The target is DNA gyrase subunit A from Microbacterium, possibly a single domain of it.

Target sequence: MTADRKNLLTRREIVAAYVAVLDRLDEFVQICATTQGGRDQVRAAVQDAFGLTEIPSEAVLTMQMHRLSPPERQKVRDELAALDAEIERNGY

Starting nanobody, numbered sequentially along the chain: EVQLVESGGGVVQPGGSLRLSCVASRIGYSIDVAAWYRQTPGNQRDWLATIISEELTQYADSVKGRFTVSRDNAKNTVYLQMNSLRPEDTALYYCRDFIDDYWGQGTLVTVSS

All structures and binding outcomes here are computed predictions, not measurements.

## Mutant 1

Q: What does I to A at position 52, in CDR2, do to the starting design, our first reference?

A: Computed binding goes down sharply. The binder's I52 rests against target I55, E58 and A59, while alanine reaches only E58. The larger hydrophobic side chain probably fills space along this helical surface.

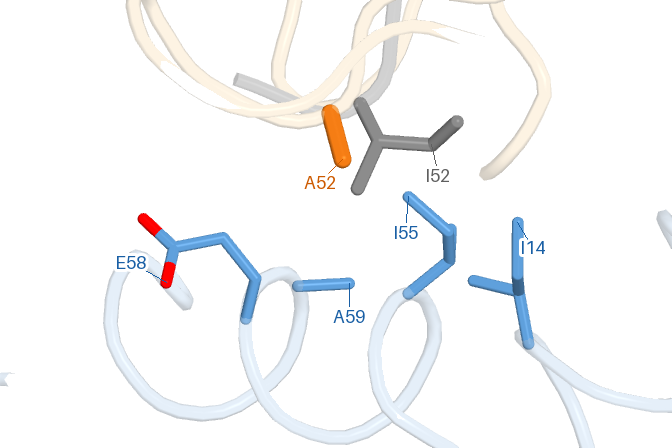
I to A at position 52 near target I55, E58 and A59, with the old side chain gray, the new one orange and target residues blue. Throughout, dashed lines are the polar contacts of just the one model drawn; the text counts only contacts that most of the models share.

## Mutant 2

Q: How does D to N at position 32, in CDR1, fare?

A: Predicted binding is about the same, so the reference stays. Aspartate hydrogen-bonds to target Y18, touches Q64 and forms a salt bridge with R67. Asparagine trades these for a hydrogen bond to the target's T62 backbone, so the charge seems dispensable.

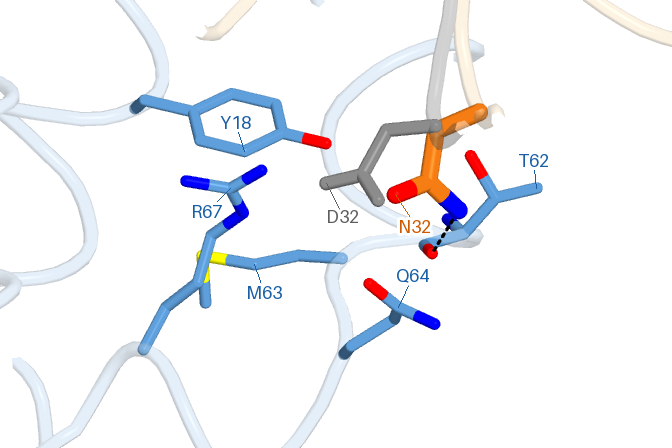
D to N at position 32, with target Y18, T62, Q64 and R67.

## Mutant 3

Q: What follows from F to G at position 98, in CDR3?

A: The mutant is expected to be a weaker binder. Glycine keeps the backbone hydrogen bond to target R11, but the ring's packing against R11 and I14 is gone, which probably explains the decline.

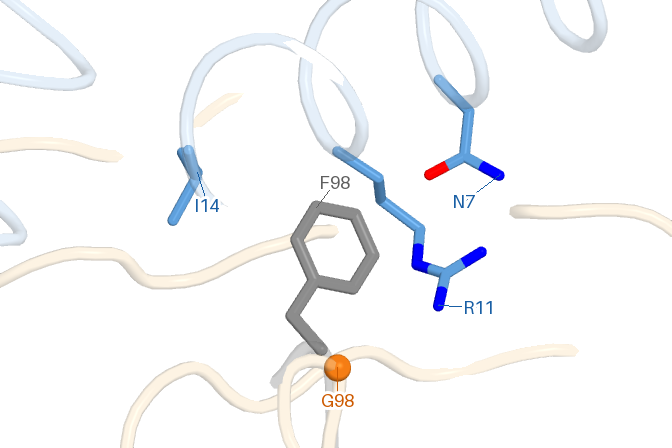
F to G at position 98, with target R11 and I14.

## Mutant 4

Q: What about Y to S at position 102, at the end of CDR3?

A: Computed binding holds level, and the reference is unchanged. Tyrosine hydrogen-bonds to target K75, whereas serine has no lasting partner. That bond may add little, or a new salt bridge from binder D97 to target R67 may compensate.

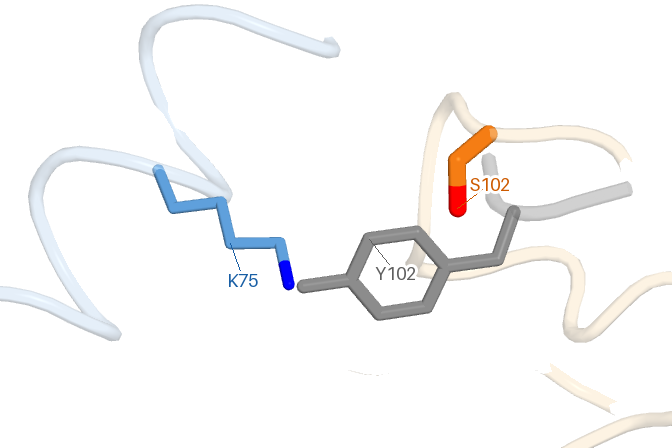
Y to S at position 102, with target K75.

## Mutant 5

Q: Does D to L at position 97, in CDR3, matter?

A: It makes little predicted difference and is not kept. Neither side chain touches the target consistently in this comparison, which may be why a charged group can give way to a hydrophobic one.

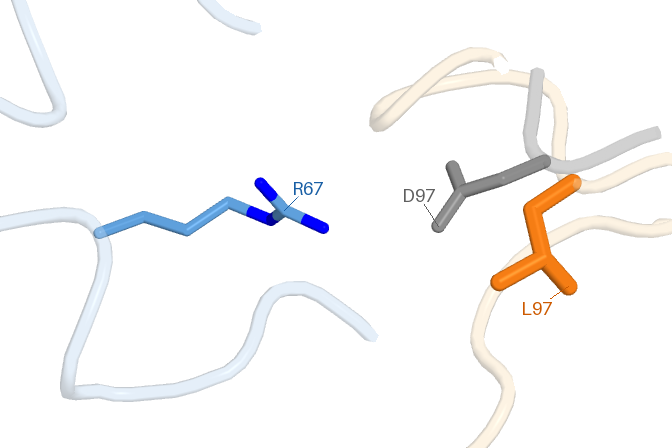
D to L at position 97, with target R67.

## Mutant 6

Q: What is the effect of I to L at position 99, in CDR3?

A: The mutant is predicted to bind about as tightly, so isoleucine stays. It lies against target Y18 and R67, while leucine meets V15, R67, V76 and E79. This partly hydrophobic site appears to accept either aliphatic shape.

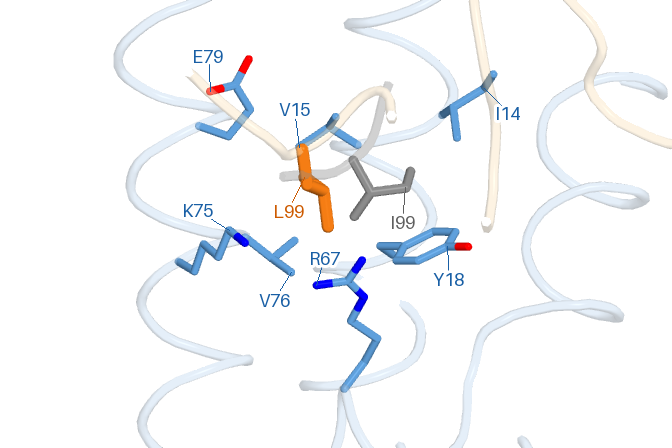
I to L at position 99, with target V15, Y18, R67, V76 and E79.

## Mutant 7

Q: How does F to W at position 98 compare?

A: It is predicted to bind more tightly and becomes the reference. Tryptophan retains the backbone hydrogen bond to target R11 and the packing against R11 and I14, and also reaches T10. The broader ring probably covers more of this helix.

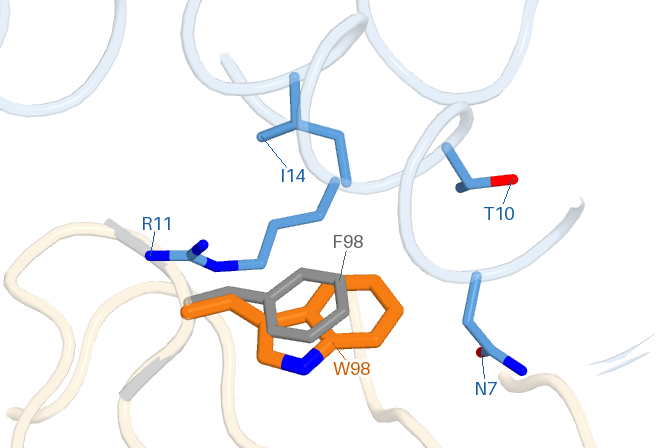
F to W at position 98, with target T10, R11 and I14.

## Mutant 8

Q: What happens with V to Y at position 33, in CDR1, plus I to H at position 52?

A: The pair is predicted to destabilize the complex greatly. Tyrosine keeps valine's contact with target I14 and adds A59, but histidine loses I55 and A59, retaining only E58. Binder S53 also lets go of E58. The pattern at 52 recalls the alanine mutant, though neither substitution can be blamed alone.

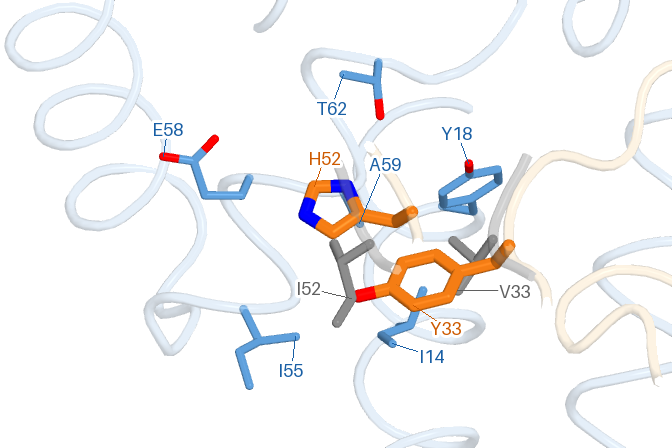
V to Y at position 33 and I to H at position 52, with target I14, I55, E58 and A59.

## Mutant 9

Q: What does I to H at position 99 do?

A: A much weaker binder is expected. Isoleucine sits against target Y18 and R67, but the histidine mutant cannot be placed reliably, so its contacts offer no explanation. A polar ring may suit this site poorly.

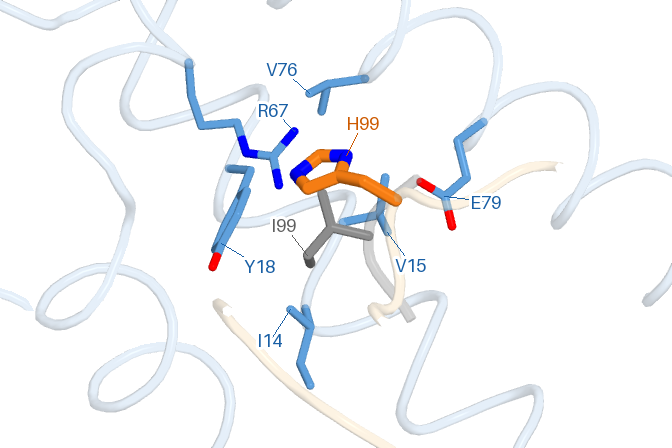
I to H at position 99, with target Y18 and R67.

## Mutant 10

Q: How does Y to K at position 102 fare?

A: Computed binding hardly moves, and the reference stands. Tyrosine now only grazes target K75, and lysine finds no regular partner. As with serine, the position seems to contribute little.

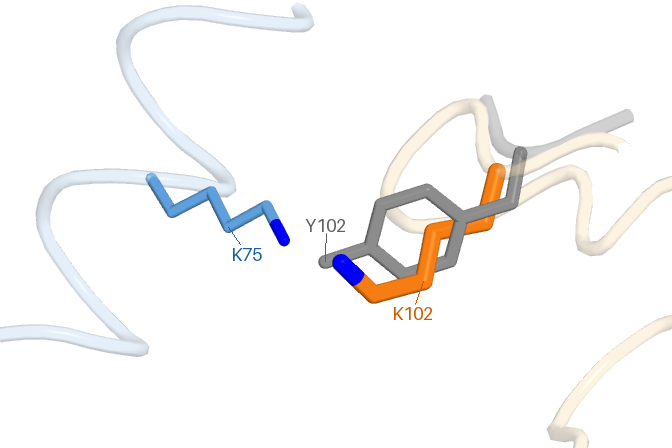
Y to K at position 102, with target K75.

## Mutant 11

Q: What comes of D to G at position 100, in CDR3, together with Y to S at position 102?

A: Computed binding goes up, and both substitutions enter the reference. Aspartate forms a salt bridge with target R67 but sits near the like-charged E72. Glycine only brushes R67, and serine gives up tyrosine's faint contact with K75. Binder Y29 now touches target H66 and hydrogen-bonds to R67.

Relieved repulsion or a more flexible loop could help. Serine alone was neutral in an earlier reference, which points toward glycine, but glycine is never tested alone.

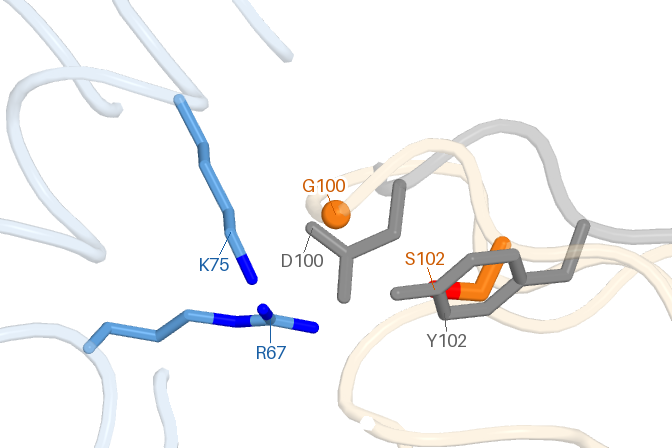
D to G at position 100 and Y to S at position 102, with target R67 and K75.

## Mutant 12

Q: What about D to N at position 101, in CDR3?

A: This substitution is predicted to stabilize the complex and is carried forward. Aspartate makes a salt bridge with target R11 but presses against the negative E79. Asparagine loses the bridge and hydrogen-bonds to E79 instead. Turning repulsion into a hydrogen bond apparently outweighs the loss.

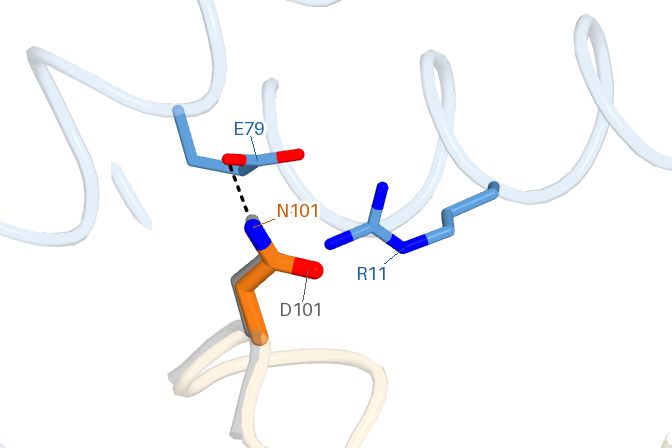
D to N at position 101, with target R11 and E79.

## Mutant 13

Q: What is the result of I to Y at position 99?

A: The mutant is predicted to bind far more weakly. Tyrosine touches and hydrogen-bonds to target R67 but loses isoleucine's contact with Y18, and binder Y29 and S30 lose their hold on target H66. Taken with leucine and histidine, this suggests that the site prefers aliphatic side chains to polar rings.

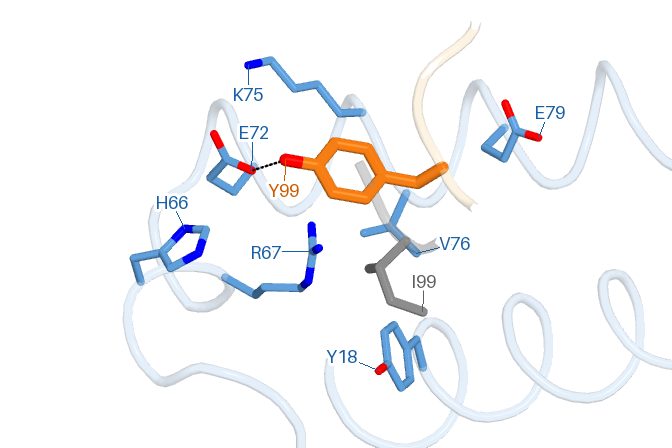
I to Y at position 99, with target Y18, H66 and R67.

## Mutant 14

Q: How does R to K at position 96, at the start of CDR3, compare?

A: Computed binding goes down. Arginine lies against target R11 despite their shared charge. Lysine keeps the repulsion without the packing, and binder W98 loses its backbone hydrogen bond to R11. Arginine's flat end group may fit here in a way lysine cannot.

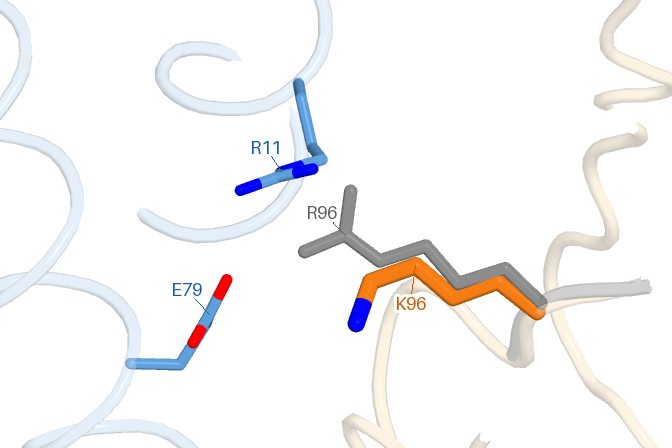
R to K at position 96, with target R11.

## Mutant 15

Q: And R to F at position 96?

A: Expect a weaker binder. Phenylalanine still touches target R11 and removes the repulsion, so local contacts do not explain the result. Elsewhere, binder S30, D32 and I52 lose contacts with target Q64, M63 and E58, respectively, hinting that arginine helps position the binder.

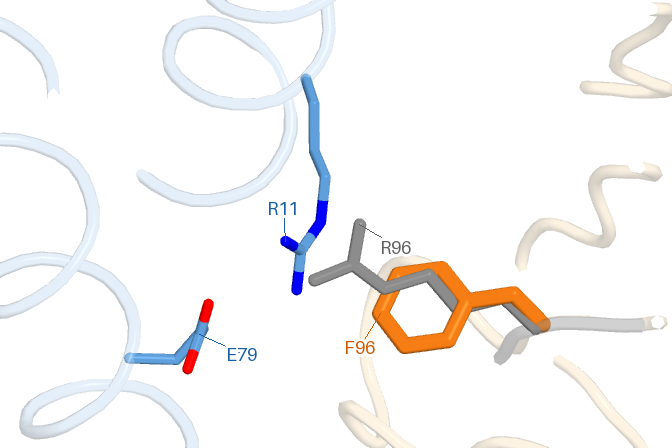
R to F at position 96, with target R11.

## Mutant 16

Q: Does S to N at position 30, in CDR1, change anything?

A: Predicted binding stays about level, and serine is retained. Asparagine still touches target Q64 but lacks serine's hydrogen bond to it and the backbone bond to H66. Those bonds to a target loop and its neighboring helix seem to be optional.

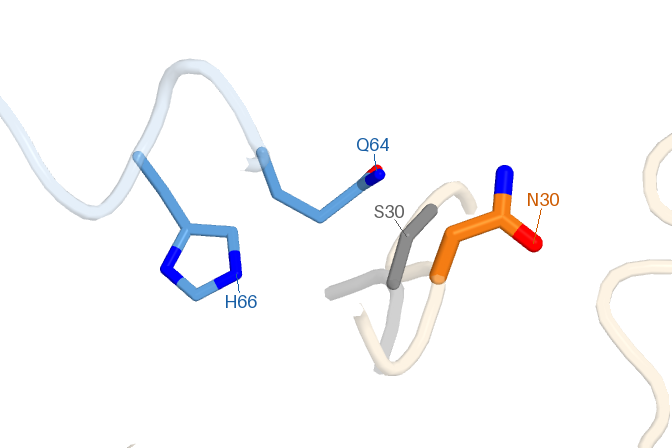
S to N at position 30, with target Q64 and H66.

## Mutant 17

Q: What does W to E at position 98 do?

A: It is predicted to destabilize the complex. Glutamate touches target R11 and gains a salt bridge to it, but loses tryptophan's packing against N7 and I14 and the backbone hydrogen bond to R11. Charge pairing seems a poor replacement for a broad aromatic surface.

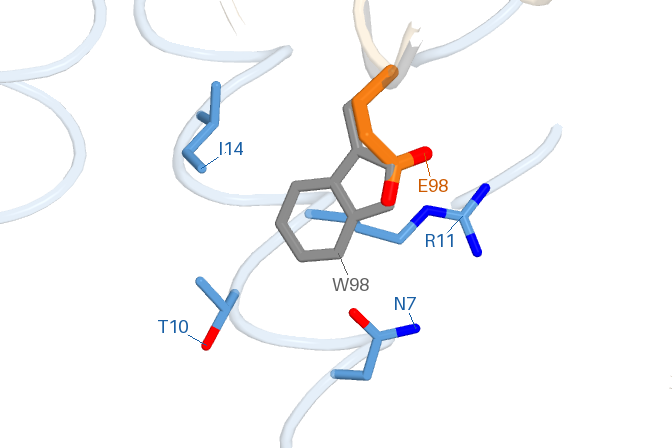
W to E at position 98, with target N7, R11 and I14.

## Mutant 18

Q: What happens with W to F at position 98 plus N to D at position 101?

A: Computed binding goes down steeply. Phenylalanine keeps the backbone bond to target R11, but its ring lies against I14, V15 and Y18 rather than N7, R11 and I14. Aspartate loses asparagine's hydrogen bond to E79 and has no stable partner. Both substitutions undo earlier gains, so both probably contribute, in unknown shares.

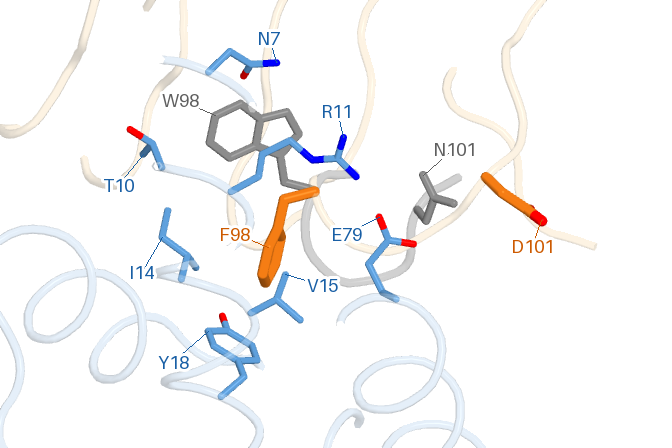
W to F at position 98 and N to D at position 101, with target R11, I14, Y18 and E79.

## The design and its target

The best design is mutant 12, which is predicted to bind far more tightly than the start. It carries F to W at position 98, D to G at position 100, D to N at position 101 and Y to S at position 102.

Final sequence: EVQLVESGGGVVQPGGSLRLSCVASRIGYSIDVAAWYRQTPGNQRDWLATIISEELTQYADSVKGRFTVSRDNAKNTVYLQMNSLRPEDTALYYCRDWIGNSWGQGTLVTVSS

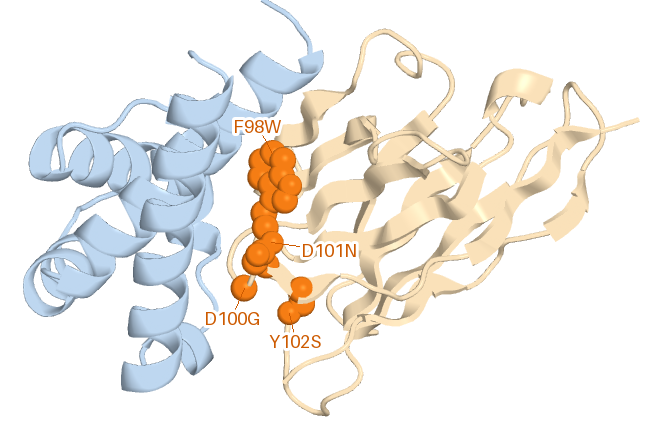
The whole final complex, with the target pale blue, the binder pale orange and side chains that differ from the start as orange spheres.

The predictions favor an interface carried by binder positions 52, 96, 98 and 99. Position 98 needs a large aromatic, preferably tryptophan, against target N7, R11 and I14. Position 99 suits isoleucine or leucine near target R67, position 52 suits isoleucine beside target E58 and A59, and position 96 does best with arginine despite the nearby target R11.

Around this core, the predictions favor neutral asparagine at 101, facing target E79, and glycine at 100 paired with serine at 102. Binder positions 30, 32, 97 and 102 tolerate the substitutions tried. The changes to avoid are alanine at 52, glycine or glutamate at 98, polar rings at 99, lysine or phenylalanine at 96, and an acid at 101, even when it offers a salt bridge.